# Editing a nanobody against an archaeal DUF2007 protein

The target is a DUF2007 domain-containing protein from unclassified Euryarchaeota: MTYYLLKPCRTATAFISTLKKARRFPLEEAAVTLKSSGFGITDLKVMLVVAGDPELTFYESGKILVKTDDEAAAKSAIDRVYGALGLSPPVEATAAA

The starting binder is a nanobody (VHH) of 121 residues: QWQLVESGGGLVQAGGSLRLSCTASGFTVSLYVNAWYRQTAGNEREWVAFIDPYGIIDYAKSVKGRFTISRDNAKNTVYLQMNSLKPEDTAVYYCATIDYNPERGTYKDYWGQGTPVTVSS

The predicted pose of the binder on its target:
């Protein structure tokens, strides 16, 4: 069970994640946190571009857009960004420890 | 050569509505992030709303639920529908487009000249 819903983008080669529990991330604070976790960030003020392959876009709503056609790569990239922001799957999903 | 022209501003009574238009030339609006900002005298421009190429939309807290951003790709135009207007919405409204180049990691903002909106009490 995941804490976000992942959908392919209808109009482009990309995936969009939407958090199941609504939450706002002030972008100035999110940029600081992501930079401190080692991400390269370009601040477009209304959104953050997270450098990488695949490239991600992070929105104040917690949505993430990932420019790839590889769903597994998209999930991996999204999990790293949400993890750096302190989000994690439910305890049951991490029971592999 | 990229140009943005706002229109639709004017004088309106509190509680009223206006629709602002931002028509682009020299580029296709749907390929870029499009935003509305507003500015009162003596203050910095304040972000109001955006729509991006993937259809993701967001609003400033002060306007959420009252304002709606939209795009008509056939007319190469971005709209801001402003309902339930308040005197504090009085400002010059600017549309902006963000051209971000991921290969170079650079970006450039393009701005219209602004359209004034006055909301009388």
């Amino acid at each position: 069970m995941t804490y976000y819903l992942l959908k392919p983008c209808r109009t482009a080669t990309a995936f969009i994640s939407t958090l199941k529990k609504a939450r706002r991330f002030p972008l100035e604070e999110a940029a600081v946190t992501l930079k401190s976790s080692g991400f390269g960030i370009t601040d477009l003020k209304v959104m953050l571009v997270v450098a990488g392959d695949p490239e991600l876009t992070f929105y104040e709503s917690g949505k993430i857009l990932v420019k790839t056609d590889d769903e597994a790569a998209a999930k991996s990239a999204i999990d790293r960004v949400y993890g750096a922001l302190g989000l994690s799957p439910p305890v049951e999903a991490t029971a592999a420890a | 050569q990229w140009q943005l022209v706002e229109s639709g501003g004017g004088l309106v009574q509190a509680g009223g509505s206006l629709r602002l238009s931002c028509t682009a030339s020299g580029f296709t609006v749907s390929l870029y992030v499009n935003a509305w900002y507003r500015q009162t005298a003596g203050n910095e421009r304040e972000w109001v709303a955006f729509i991006d190429p993937y259809g993701i939309i967001d609003y400033a807290k002060s306007v959420k639920g009252r304002f709606t951003i939209s795009r008509d790709n056939a007319k190469n135009t971005v709209y801001l529908q402003m309902n339930s207007l308040k005197p504090e919405d009085t400002a010059v409204y600017y549309c902006a487009t963000i051209d971000y180049n991921p290969e170079r990691g650079t970006y450039k903002d393009y701005w219209g000249q602004g359209t004034p909106v006055t909301v009388s009490s």

The site is a patch of strands and neighboring loops. The nanobody's CDR2 covers much of it: Phe50 rests on target Val46, Met47 and Tyr59, Asp52 hydrogen-bonds to that tyrosine, Tyr54 and Ile56 meet around target Leu65, and Asp58 forms a salt bridge with target Arg24. Binder Val33 in CDR1 and Trp47 in the framework add nonpolar contacts, while CDR3 gathers around target Leu44.

Residues are numbered sequentially along each chain, without an antibody scheme. All complexes here are computer models, and all outcomes are predictions rather than measurements. Each trial edits the parent, meaning the best design so far, and is compared with it.

## Trial 1: Ile56Leu

Ile56Leu ranks far lower than the parent. Binder Ile56 lies against target Tyr59 and Leu65, and with leucine the nanobody has no reliable modeled position. The two side chains are equal in size and similarly hydrophobic, which suggests that their branching matters here.

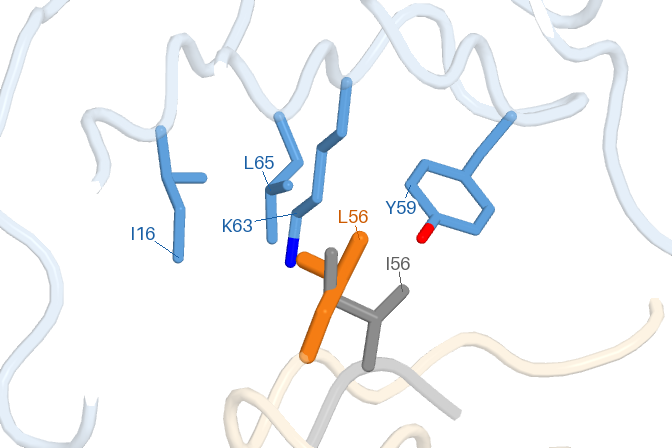
Ile56Leu, with the old side chain in gray, the new one in orange, and target Ile16, Tyr59, Lys63 and Leu65 in blue. Throughout, dashed lines are the polar contacts of just the one model drawn; the text follows the consensus of the predictions, so the two can differ.

## Trial 2: Tyr54Asp and Tyr100Asp

Together, Tyr54Asp and Tyr100Asp are expected to reduce affinity sharply. Binder Tyr54 covers target Cys9, Ala12, Leu65 and Lys67, while Tyr100 in CDR3 covers target Thr42, Leu44 and Val49. The variant's placement is uncertain, but short, charged aspartates are probably poor substitutes for rings on such largely nonpolar surfaces.

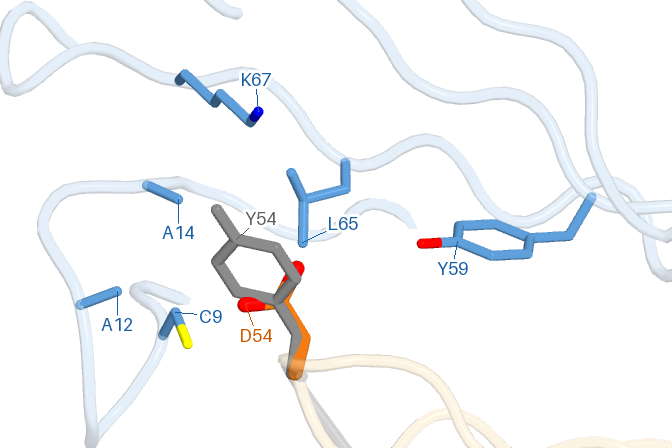
Tyr54Asp, laid onto the parent's pose, with target Cys9, Ala12, Leu65 and Lys67.

## Trial 3: Ile56Phe and Gly105Ser

Ile56Phe with Gly105Ser makes a poorer predicted binder, with no dependable binding geometry. A phenyl ring may be too bulky for the isoleucine's place beside target Tyr59 and Leu65. Gly105 in CDR3 only grazes target Thr42, but serine could restrict the loop's backbone, so either edit may contribute.

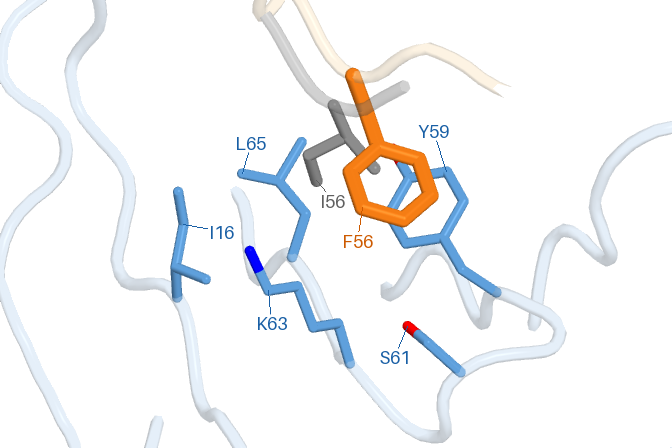
Ile56Phe among target Ile16, Tyr59, Ser61, Lys63 and Leu65.

## Trial 4: Tyr54Val and Tyr100Thr

The pair Tyr54Val and Tyr100Thr ranks lower. No clear arrangement of the complex emerges, and these small, branched side chains probably cannot span the tyrosines' patches around target Leu65 and Leu44. The penalty is milder than with aspartates, consistent with an extra cost for charge.

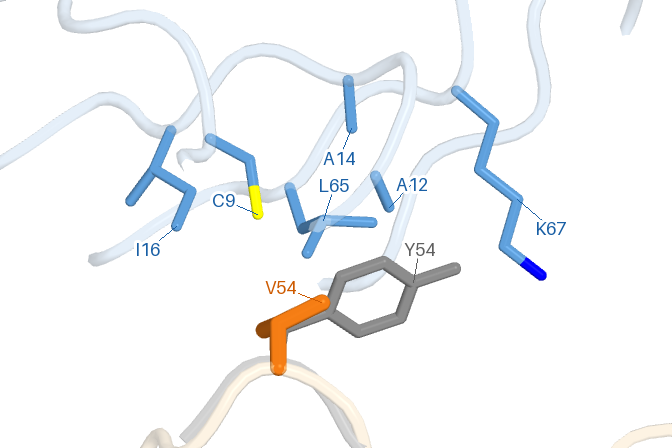
Tyr54Val, superimposed on the parent's pose, with target Cys9, Ala12, Leu65 and Lys67.

## Trial 5: Val33Ile and Pro53His

Val33Ile and Pro53His are jointly predicted to diminish binding. Ile33 keeps the valine's contact with target Met47, while His53 in CDR2 gives up the proline's faint touch on target Thr11. Elsewhere, binder Tyr59 gains a backbone hydrogen bond to target Arg24, and binder Ile98 leaves target Leu44. These shifts do not single out either edit.

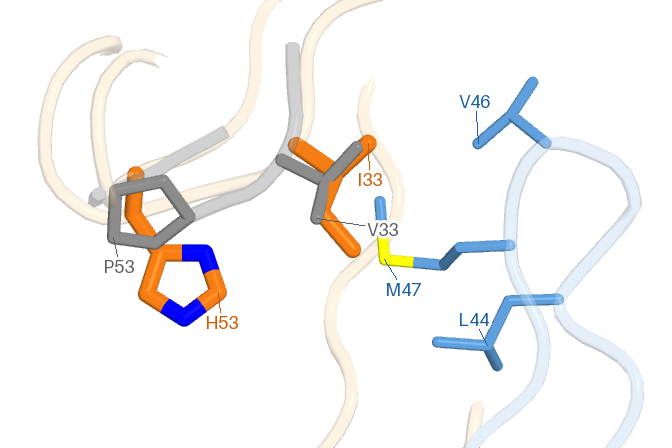
Val33Ile and Pro53His, shown with target Leu44, Val46 and Met47.

## Trial 6: Ile56Leu and Tyr59Phe

Combining Ile56Leu with Tyr59Phe gives a much poorer predicted binder that cannot be placed with confidence. The binder's Tyr59, in CDR2, only brushes target Arg24. Leucine at position 56 already carries a large penalty alone, and removing the tyrosine's hydroxyl does not rescue it.

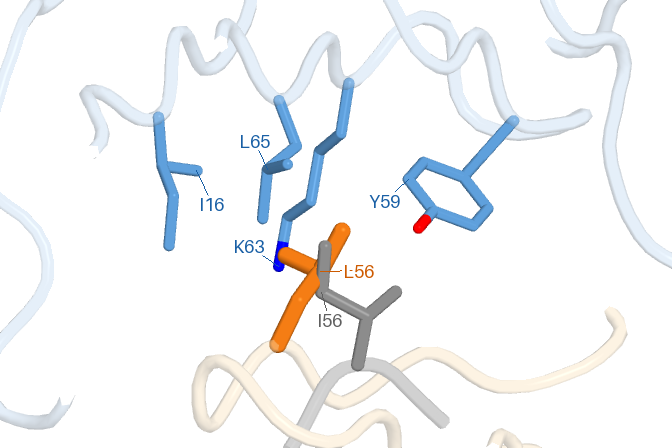
Ile56Leu beside target Ile16, Tyr59, Lys63 and Leu65.

## Trial 7: Tyr54Ile and Ile56Leu

With Tyr54Ile and Ile56Leu, the design ranks far lower. Both original residues lean on target Leu65, and replacing them leaves the modeled complex unsettled. Because Ile56Leu could account for the drop by itself, this says little about isoleucine at position 54.

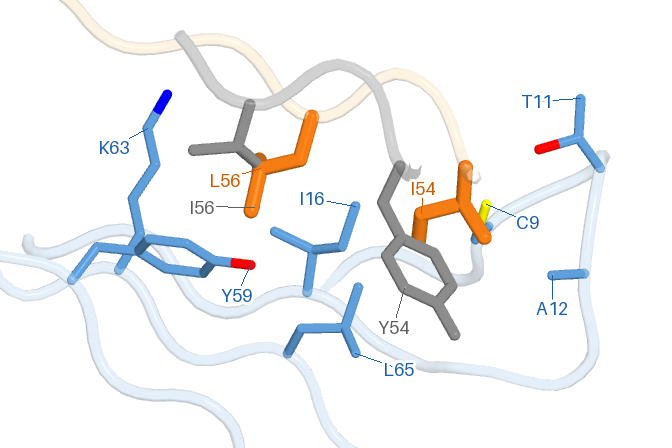
Tyr54Ile and Ile56Leu, with target Cys9, Ala12, Ile16, Tyr59 and Leu65.

## Trial 8: Pro53Tyr and Tyr54Phe

Pro53Tyr plus Tyr54Phe is predicted to diminish binding greatly, and yields no trustworthy pose. Phenylalanine retains the ring that meets target Leu65 and Lys67 in the parent but lacks its hydroxyl. Tyr53 adds bulk where proline skims target Thr11. Either the missing hydroxyl or a distorted loop could be responsible.

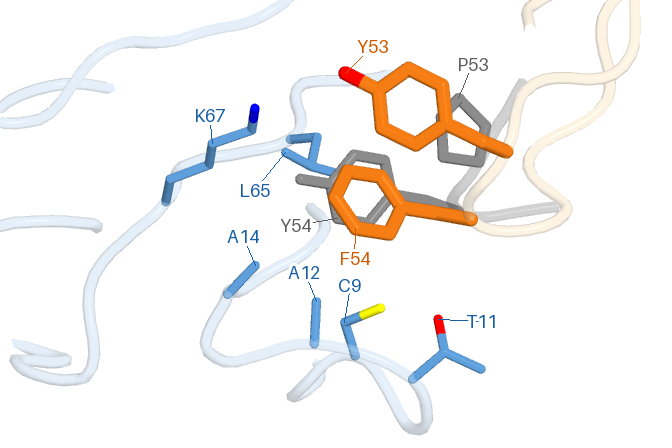
Pro53Tyr and Tyr54Phe near target Cys9, Thr11, Ala12, Leu65 and Lys67.

## Trial 9: Val33Ile and Asp58Glu

Val33Ile and Asp58Glu together are expected to enhance affinity, and both carry forward into a new parent. Ile33 still meets target Met47, and binder Ile98 again loses target Leu44. Position 58 changes partners: in place of the salt bridge to target Arg24, glutamate lies against target Tyr59 and Ser61 and hydrogen-bonds to the serine's backbone and side chain. Its extra methylene plausibly helps the carboxylate reach that loop, though this trial cannot divide the credit.

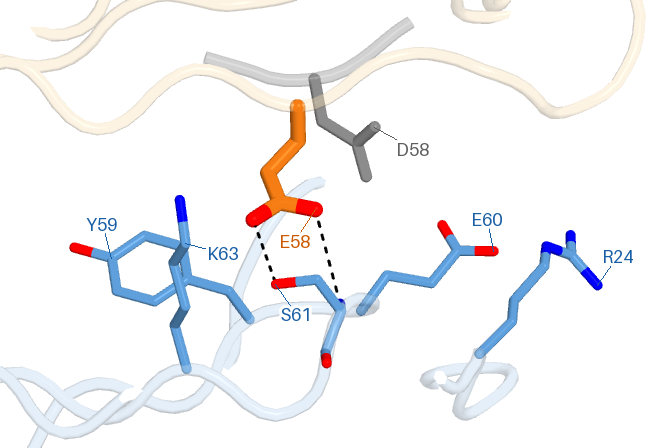
Asp58Glu with target Arg24, Tyr59, Glu60, Ser61 and Lys63.

## Trial 10: Ile33Phe and Ile56Gln

Ile33Phe with Ile56Gln ranks far lower than the new parent, and its docking is unresolved. In the parent, binder Ile56 nestles among target Ile16, Tyr59 and Leu65, a hydrophobic setting likely to disfavor a polar amide. Phe33 may also crowd target Met47.

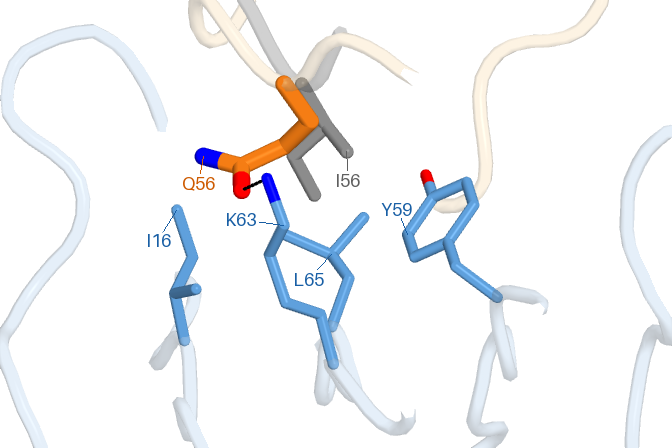
Ile56Gln among target Ile16, Tyr59, Lys63 and Leu65.

## Trial 11: Phe50Asn and Glu58Asp

The variant carrying Phe50Asn and Glu58Asp is a poorer predicted binder. Asn50 keeps target Val46 but loses Met47 and Tyr59. Asp58 also leaves target Tyr59, although it holds Ser61 and hydrogen-bonds to the backbone of target Glu60. Binder Tyr37 now meets target Val46, and binder Ile57 and Tyr59 gain backbone hydrogen bonds to target Lys63 and Arg24, respectively. These additions apparently cannot repay the lost packing.

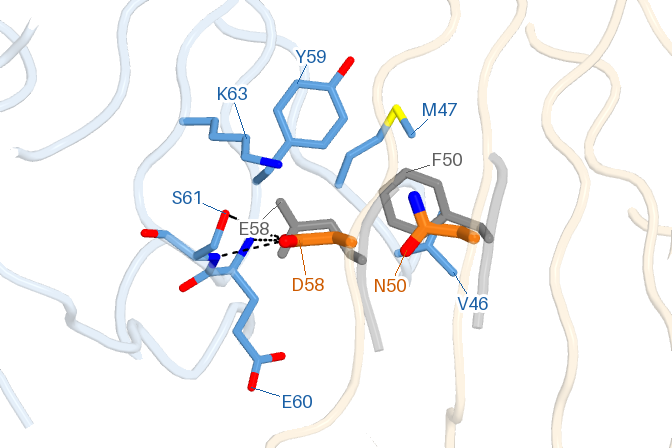
Phe50Asn and Glu58Asp with target Val46, Met47, Tyr59, Glu60, Ser61 and Lys63.

## Trial 12: Tyr54Trp and Tyr100Met

Tyr54Trp and Tyr100Met are expected to reduce affinity substantially, and the model finds no convincing fit. Tryptophan may overfill the space by target Cys9 and Leu65, while flexible methionine lacks a flat face for target Leu44 and Val49. Being large and hydrophobic seems insufficient for at least one of these positions.

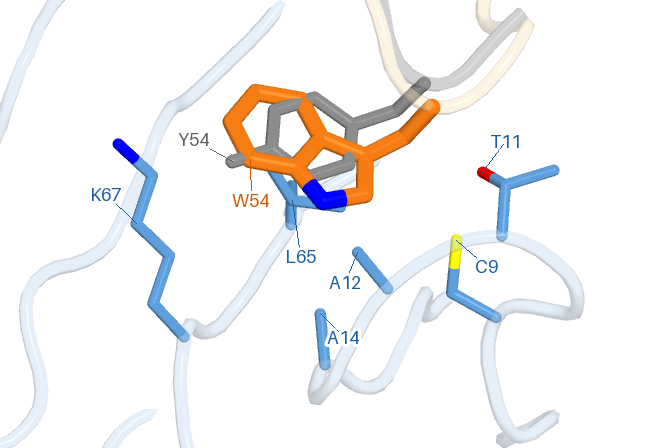
Tyr54Trp beside target Cys9, Ala12, Leu65 and Lys67.

## Trial 13: Asp109Thr

Asp109Thr ranks higher and joins the parent. Neither residue at this CDR3 position makes a lasting contact with the target, so the contacts do not explain the gain. An effect on loop shape or overall charge is possible.

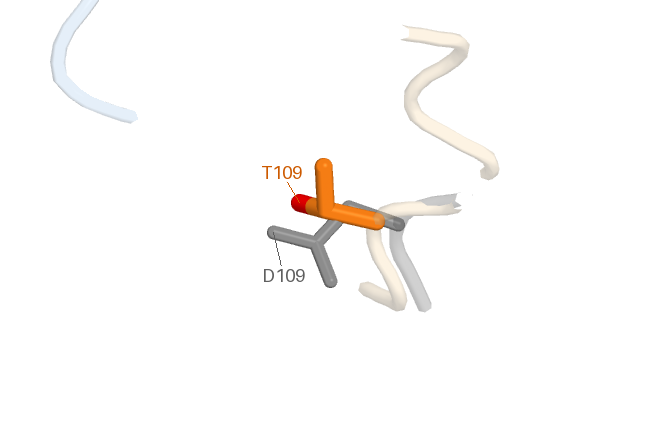
Asp109Thr, with no target residue near enough to be drawn.

## Trial 14: Pro102Tyr

Pro102Tyr is predicted to diminish binding. The CDR3 proline hardly reaches target Glu55, whereas tyrosine rests against Glu55 and Lys67 and hydrogen-bonds to the lysine. The richer contacts do not account for the result; perhaps proline's rigidity helps organize the loop.

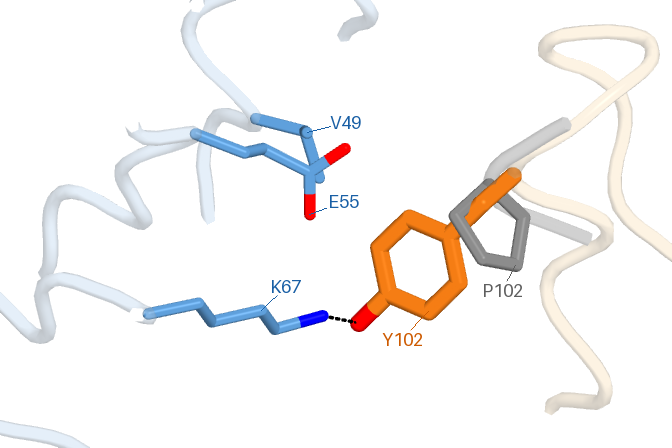
Pro102Tyr with target Val49, Glu55 and Lys67.

## Trial 15: Pro53Gln and Gly55Asp

Pro53Gln with Gly55Asp produces a better predicted binder, and both edits are kept. Gln53 grazes target Thr11 much as proline does, and Asp55 lightly touches the same residue where glycine has no stable contact. Such marginal CDR2 contacts leave the gain unexplained, and neither edit is tested alone.

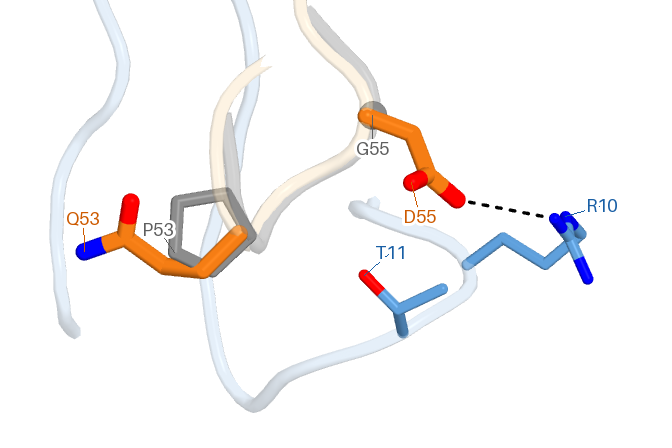
Pro53Gln and Gly55Asp near target Arg10 and Thr11.

## Trial 16: Phe50Tyr and Tyr107Glu

Phe50Tyr and Tyr107Glu rank lower as a pair. Tyr50 preserves the contacts with target Val46, Met47 and Tyr59 and adds a hydrogen bond to the Val46 backbone. In CDR3, Glu107 takes over the tyrosine's contact with target Leu44. A charge beside that leucine may be costly, but so may burying the new hydroxyl.

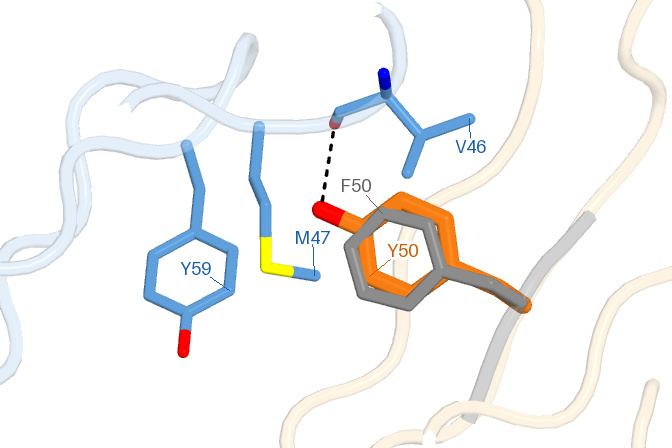
Phe50Tyr with target Val46, Met47 and Tyr59.

## Trial 17: Glu58Asp

On its own, Glu58Asp is expected to reduce affinity. Aspartate returns to the salt bridge with target Arg24, giving up target Tyr59 and the hydrogen bonds to Ser61. Binder Lys64 also ends up near Arg24, a like charge. Binder Asp52 gains contact with target Met47, and binder Gly105 a backbone hydrogen bond to target Thr42, evidently without compensating. This reversal isolates position 58 and supports the idea that glutamate's reach matters.

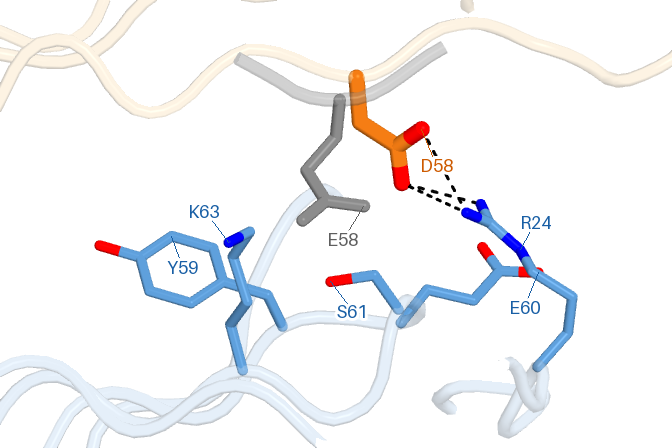
Glu58Asp among target Arg24, Tyr59, Glu60, Ser61 and Lys63.

## Trial 18: Ile33Tyr and Tyr100Leu

Ile33Tyr with Tyr100Leu makes a far poorer predicted binder, with no well-defined position on the target. Tyrosine may be too large for the isoleucine's spot at target Met47, and leucine may cover target Thr42, Leu44 and Val49 less fully than a ring. The parent stays.

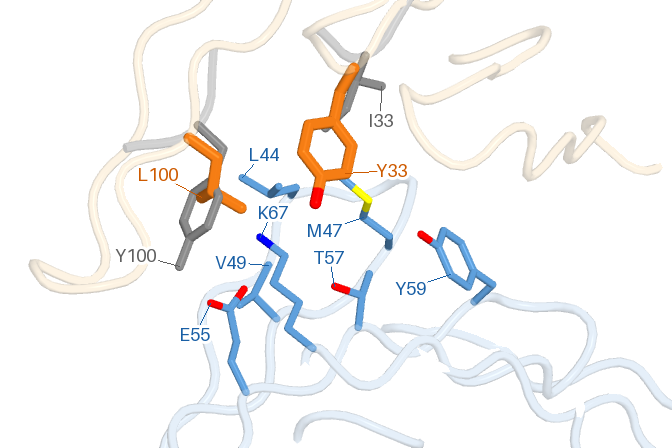
Ile33Tyr and Tyr100Leu with target Leu44, Met47, Val49 and Tyr59.

## The resulting design

The best design overall is the one from trial 15: QWQLVESGGGLVQAGGSLRLSCTASGFTVSLYINAWYRQTAGNEREWVAFIDQYDIIEYAKSVKGRFTISRDNAKNTVYLQMNSLKPEDTAVYYCATIDYNPERGTYKTYWGQGTPVTVSS

It carries Val33Ile, Pro53Gln, Gly55Asp, Asp58Glu and Asp109Thr, and ranks far higher than the starting nanobody. Its confidently modeled interface retains the original aromatic residues and includes a hydrogen bond from binder Tyr54 to target Lys67.

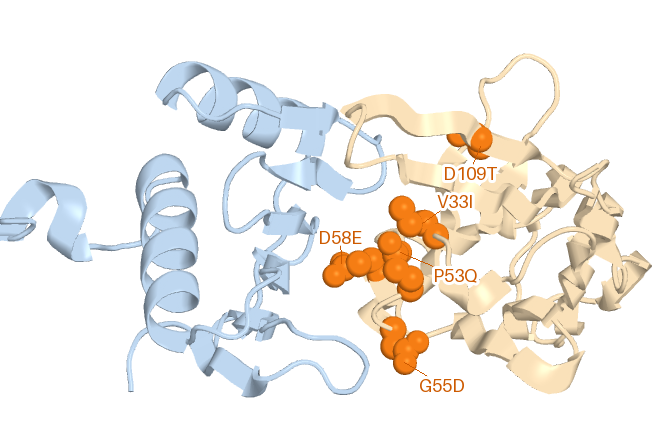
The whole final complex, with the target in pale blue, the binder in pale orange and side chains that differ from the start as orange spheres.

## What this target wants from a binder

The predictions favor aromatic cover for the target's nonpolar surface. Binder Trp47 and Phe50 sit over target Val46, with Phe50 extending to Met47 and Tyr59. Binder Tyr54 covers the patch around target Leu65, and Tyr100 and Tyr107 meet target Leu44. Every variant replacing Phe50 or one of these tyrosines ranks lower, although each also carries a second edit.

Between the rings, compact hydrophobic side chains are favored. Position 56 prefers isoleucine, against target Ile16 and Tyr59, even over leucine. Position 33 accommodates valine or isoleucine at target Met47. For polar contacts, the favored design has Asp52 bonding to target Tyr59, and glutamate rather than aspartate at position 58, reaching target Ser61.

The predictions argue against small or charged replacements for the interface rings, aromatic bulk at position 33, and trading Pro102 for tyrosine. They leave room for polar edits at positions 53, 55 and 109, which have little or no contact with the target. An added hydrogen bond is not enough reason to keep an edit, since several variants gain one and are still poorer predicted binders.